Biochemist: The target is PtpB, a staphylococcal low molecular weight protein-tyrosine-phosphatase: MRIIFVCTGNTCRSPMAESIAKHLLPEHQIESRGLFAVSQQTISKHAQTILEKHHLELPTNAQPFTKDDLTADLILTMTQEHLGLLIQSFGSYPQMDTLSHFVQETGDIKDPYGLALDVYEETYQQLARKINKIVKDKLV

The starting binder is a nanobody, numbered sequentially along its chain: QLQLVESGGGLVQAGGSMRLSCAASGSITNYIDGWHRQAPGKQRELVAAINNEGAGSDDSVKGRFTISRDNTKNTVYLQMNSLKVEDTAVYYCARVDLLRNDKVYWGQGTQVTVSS

Where does it sit?

Structural biologist: Its framework, CDR1 and CDR3 surround the target's Phe36, a loop residue. CDR3 also reaches target Thr8 and Tyr113 in loops, and Arg13, Glu81 and His82 in helices. All structures and binding effects here are computed, not measured, and reflect how a structure prediction model judges the interface.

Biochemist: What do I32V in CDR1 and N52D in CDR2 do?

Structural biologist: The design is predicted to bind better and becomes the parent, the basis for further mutations. The smaller Val32 still rests against target Thr8 and Phe36, and position 52 still grazes target Tyr113, so the contacts don't explain the gain.

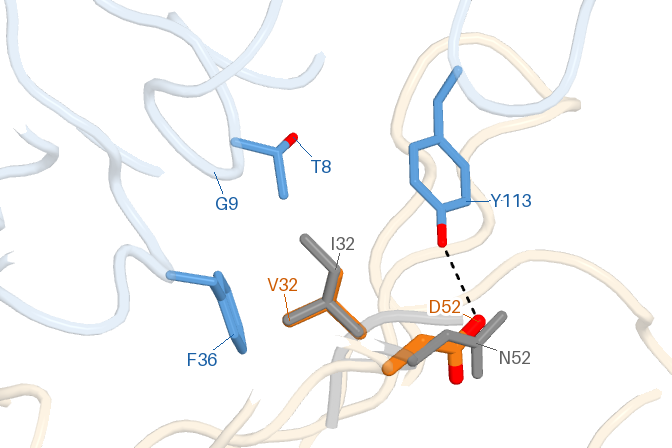
I32V and N52D, with old side chains gray, new ones orange, and target Thr8, Phe36 and Tyr113 blue. Each close-up shows one of several predicted models, with close polar atoms joined by dashes; the text follows the consensus of the predictions, so the two can differ.

Biochemist: And L99R, in CDR3?

Structural biologist: Predicted binding is stronger, and the mutation is kept. Leucine has no stable partner, whereas arginine hydrogen-bonds to the backbone of target Asp111 and Tyr113 and lies against Leu115. Its long reach and hydrogen-bond donors probably suit this loop's carbonyls.

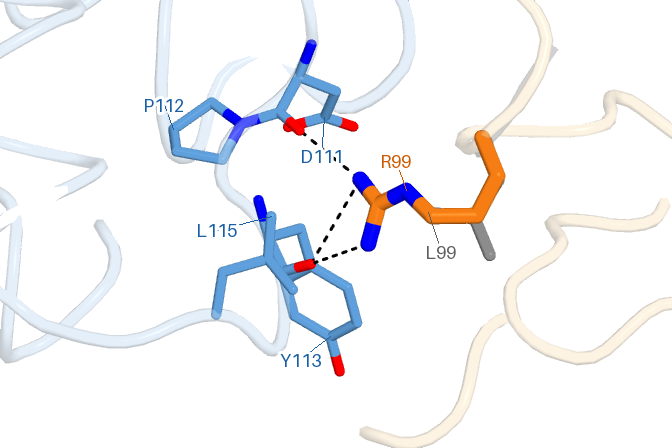
L99R beside target Asp111, Tyr113 and Leu115.

Biochemist: What about R99N with K103N, also in CDR3?

Structural biologist: That is expected to be a far weaker binder than the parent. Asn99 loses the arginine's loop contacts, probably being too short, while position 103 stays marginal to target Glu81. Hydrogen bonds gained elsewhere don't compensate, and either mutation could contribute.

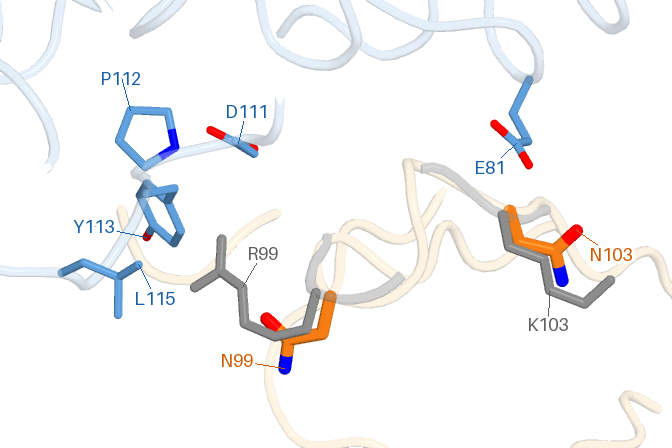
R99N and K103N with target Glu81, Asp111, Tyr113 and Leu115.

Biochemist: How does R99T fare with D102E, further along CDR3?

Structural biologist: It is predicted to bind worse. Thr99 lets go of the target loop. Glu102 retains the aspartate's salt bridge to target Arg13 and hydrogen bonds to Thr8 and His82, although some packing elsewhere disappears. Losing arginine is a plausible cause, but the longer acid's effect isn't isolated.

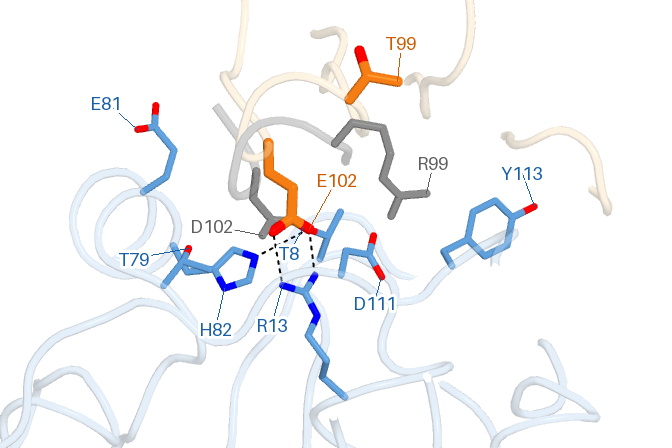
R99T and D102E with target Thr8, Arg13, His82 and Asp111.

Biochemist: And R99V alone?

Structural biologist: Predicted binding is weaker. Valine's short, nonpolar side chain cannot donate hydrogen bonds and finds no lasting contact, supporting the inference that arginine's hold on the target backbone matters.

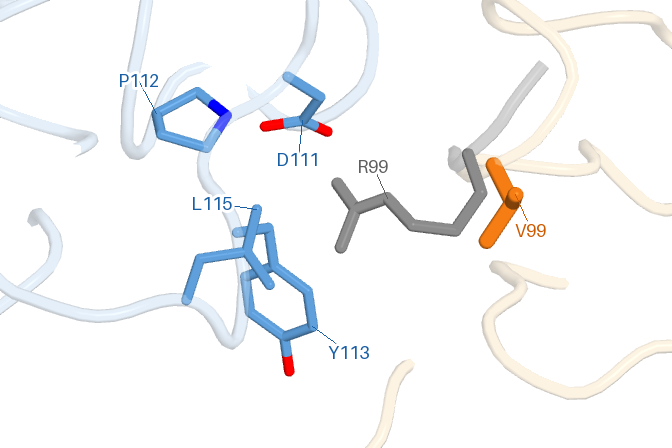
R99V near target Asp111, Tyr113 and Leu115.

Biochemist: What happens with D33W in CDR1 plus D102Y?

Structural biologist: The design is predicted to bind far worse and cannot be placed reliably. In the parent, Asp33 only brushes target Phe36, while Asp102 pairs with target Arg13. Lost charge or added aromatic bulk could be responsible.

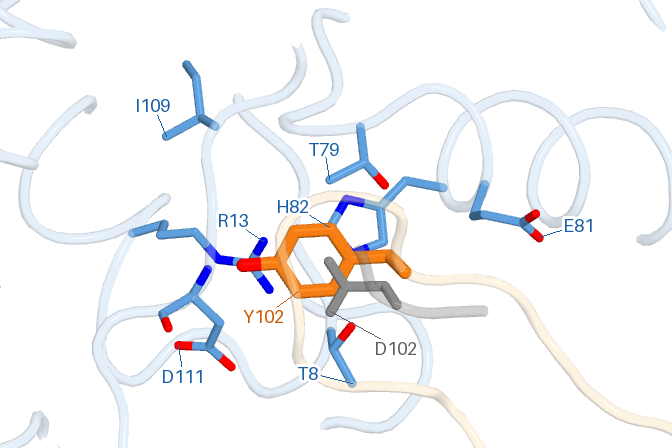
D102Y, overlaid on the parent's pose, with target Thr8, Arg13 and His82.

Biochemist: What of R99L with its neighbour R100K?

Structural biologist: This one is predicted to bind more weakly. Restoring leucine again gives up the contacts with target Asp111, Tyr113 and Leu115. Neither residue at 100 engages the target consistently, so position 99 is the likelier cause.

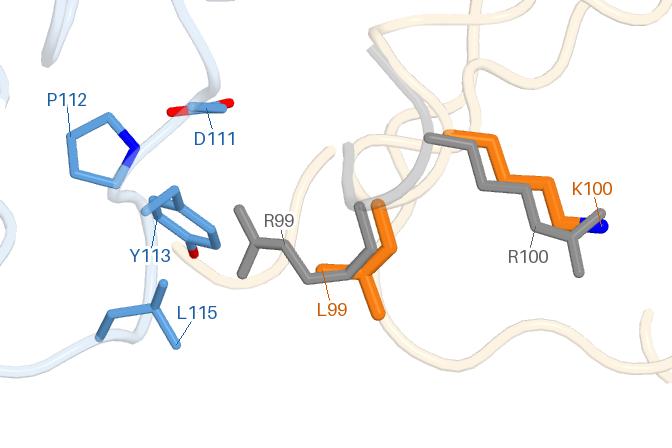
R99L and R100K near target Asp111, Tyr113 and Leu115.

Biochemist: And V96E with L98G, earlier in CDR3?

Structural biologist: Predicted binding is much weaker. Glu96 hydrogen-bonds to target Thr8 but loses valine's packing against Phe36. Gly98 gives up leucine's contacts with target Thr8 and Tyr113. Together they probably strip away useful nonpolar surface.

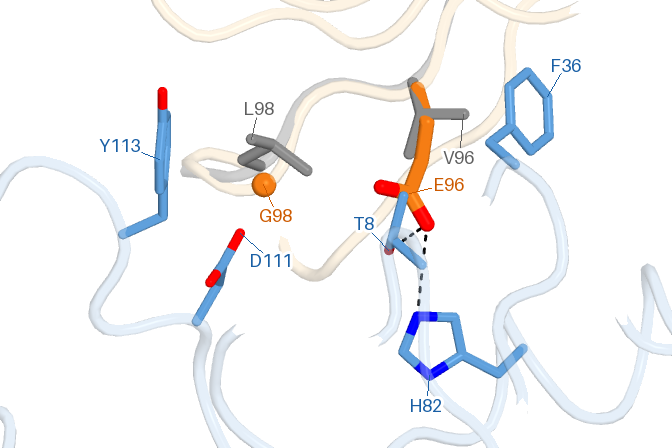
V96E and L98G with target Thr8, Phe36 and Tyr113.

Biochemist: What does E53V do in CDR2?

Structural biologist: Predicted binding is about the same, so the parent stays. Glutamate skims target Gln41 and Tyr113; valine settles against Gln41 without evident benefit.

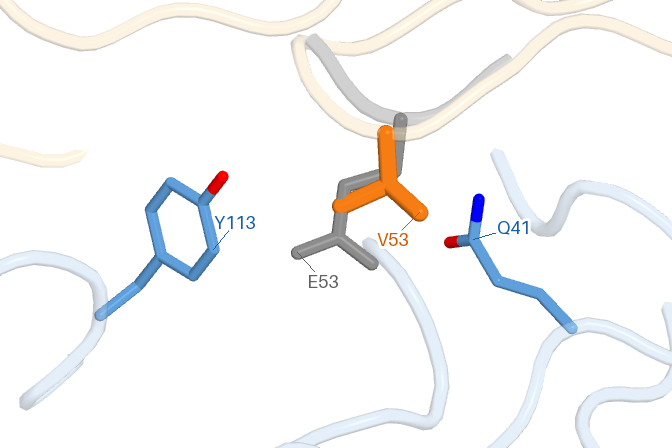
E53V beside target Gln41 and Tyr113.

Biochemist: And D102A alone?

Structural biologist: It is expected to be a far weaker binder, with no dependable placement. Alanine lacks the carboxylate that links target Arg13, Thr8 and His82. This single mutation suggests that the acid anchors the interface, despite the like charge of target Asp111 nearby.

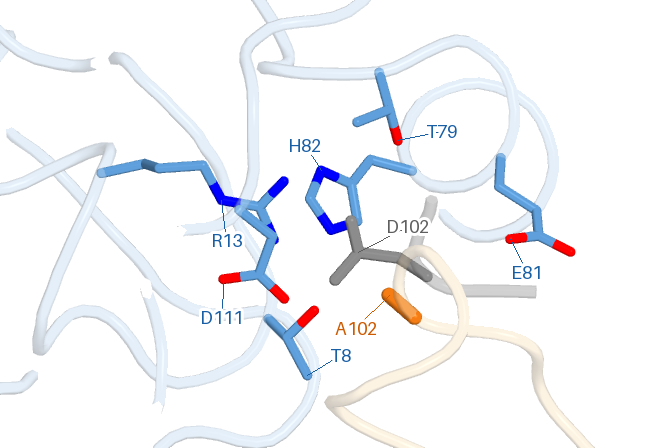
D102A among target Thr8, Arg13, His82 and Asp111.

Biochemist: How about N101H with D102T?

Structural biologist: The design is predicted to bind much worse, and its position is uncertain. The parent's Asn101 only lightly meets target residues including Thr79 and Asp108. Threonine at 102 is polar but cannot form a salt bridge, which fits a need for charge, though histidine may contribute.

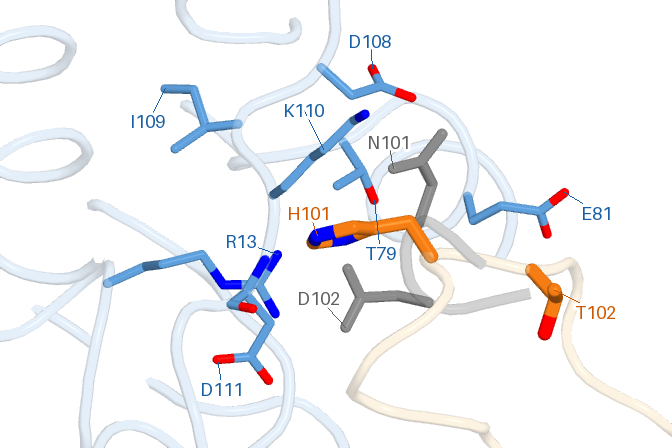
N101H and D102T, overlaid on the parent's pose, with target Arg13, Thr79 and Asp108.

Biochemist: And V96T with N101L?

Structural biologist: Predicted binding is weaker, and the nanobody docks differently. Position 96 leaves target Thr8 and Phe36 to hydrogen-bond with Gln88 and the Gly84 backbone, while Leu101 meets target Leu83 and Ile87. The rearrangement obscures each mutation's role.

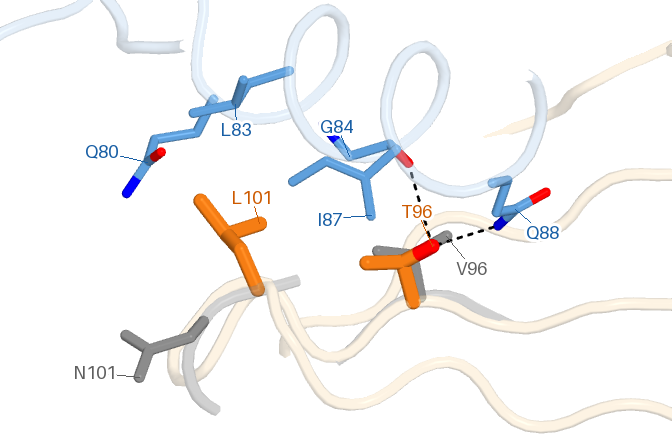
V96T and N101L, with the parent overlaid on the new pose, near target Leu83, Gly84, Ile87 and Gln88.

Biochemist: What about E53D with V104T, in CDR3?

Structural biologist: This design is predicted to bind more tightly and becomes the parent. Both old residues make only glancing contact. Asp53 now lies against target Tyr113 and hydrogen-bonds to it, while Thr104 meets target Phe36 and bonds through its own backbone to Glu81. The shorter acid, the threonine or both may fit better.

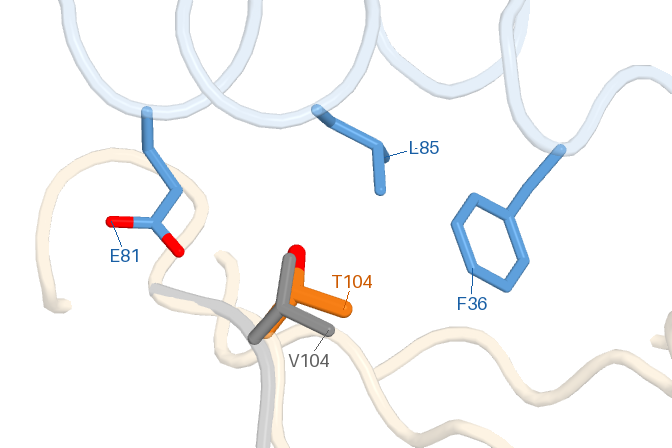
V104T with target Phe36, Glu81 and Leu85.

Biochemist: And I50V with D52I, in CDR2?

Structural biologist: Predicted binding is essentially unchanged, so neither is kept. Position 50 still grazes target Val38. Ile52 gains packing against target Tyr113, perhaps offset by binder Gln43 losing its hydrogen bond to the target's Phe90 backbone.

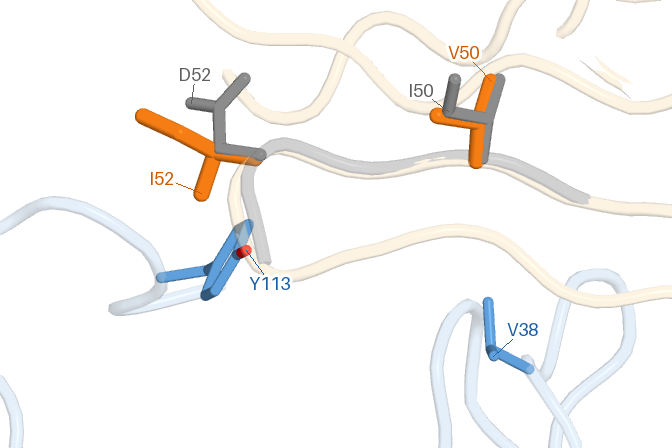
I50V and D52I beside target Val38 and Tyr113.

Biochemist: What does N51D do, between them?

Structural biologist: It is predicted to bind worse. The hydrogen bond to target Gln41 disappears, along with some contacts to Phe36 and Phe90 elsewhere. Aspartate matches asparagine's size but lacks its amide donor, which may be what Gln41 needs.

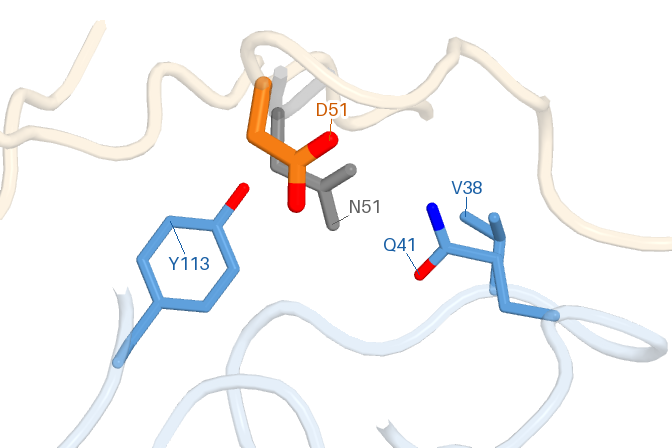
N51D near target Val38, Gln41 and Tyr113.

Biochemist: And A94L, at the base of CDR3?

Structural biologist: Predicted binding is far weaker. Leucine touches target Phe36 as alanine does, but binder Val32 and Thr104 lose that ring. The extra bulk probably crowds the pocket holding it.

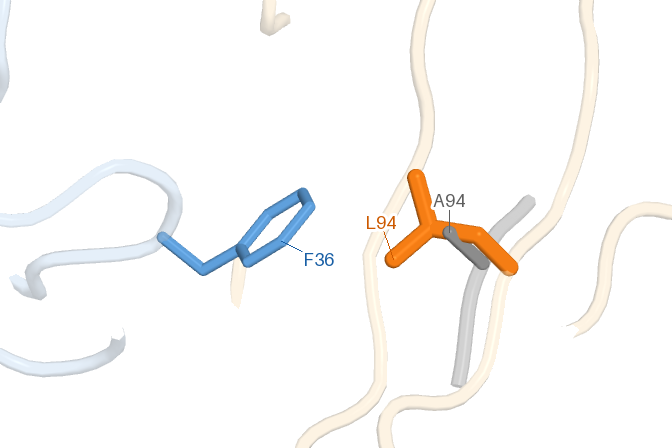
A94L beside target Phe36.

Biochemist: What about G34Y in CDR1 with A94M?

Structural biologist: That is expected to be a much weaker binder. Tyr34 presses against target Thr8 and Phe36, where glycine hardly makes contact, and Met94 also meets Phe36. Binder Val32 loses both partners, and new CDR2 contacts with target Tyr113 don't compensate. Crowding again seems likely, from either mutation or both.

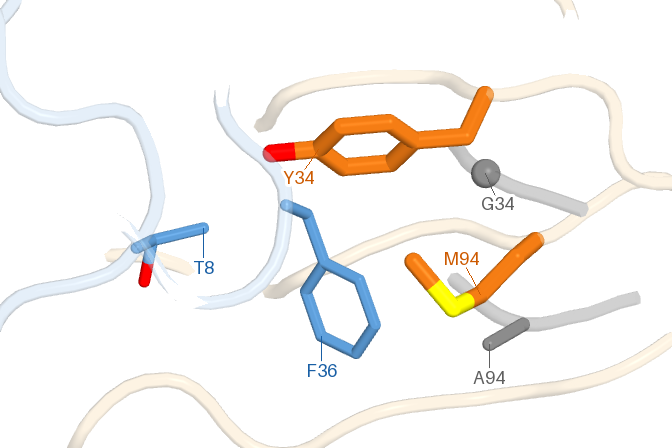
G34Y and A94M with target Thr8 and Phe36.

Biochemist: Which design is best overall?

Structural biologist: The one carrying I32V, N52D, E53D, L99R and V104T, which is predicted to bind far better than the start and has a confidently modelled interface: QLQLVESGGGLVQAGGSMRLSCAASGSITNYVDGWHRQAPGKQRELVAAINDDGAGSDDSVKGRFTISRDNTKNTVYLQMNSLKVEDTAVYYCARVDLRRNDKTYWGQGTQVTVSS

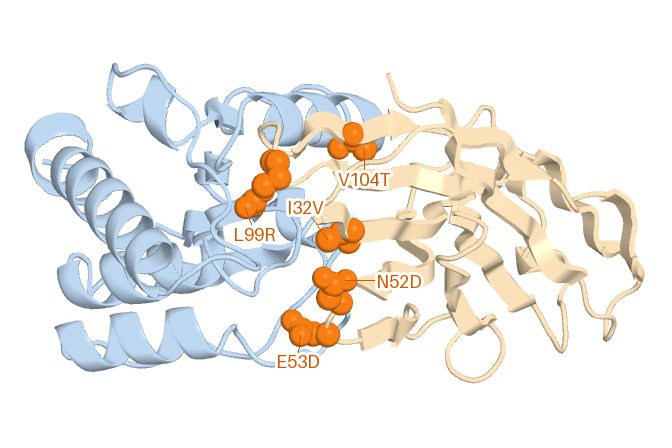
The final complex, with the target pale blue, the binder pale orange and side chains changed from the start as orange spheres.

Biochemist: So what does this target want from a binder?

Structural biologist: The predictions favor an acid at binder position 102, facing target Arg13, and arginine at 99, reaching the target backbone around Asp111. They favor a compact pocket for target Phe36, lined by binder Val32, Ala94 and Val96 with Gly34 leaving room, and Leu98 against target Thr8 and Tyr113. Binder Asn51 suits target Gln41, while Asp53 and Thr104 are supported only as a pair. The changes they disfavor are removing the charge at 102, putting short, neutral side chains at 99, making 51 acidic, stripping nonpolar contact from 96 and 98 together, and adding bulk around target Phe36, especially at binder position 94.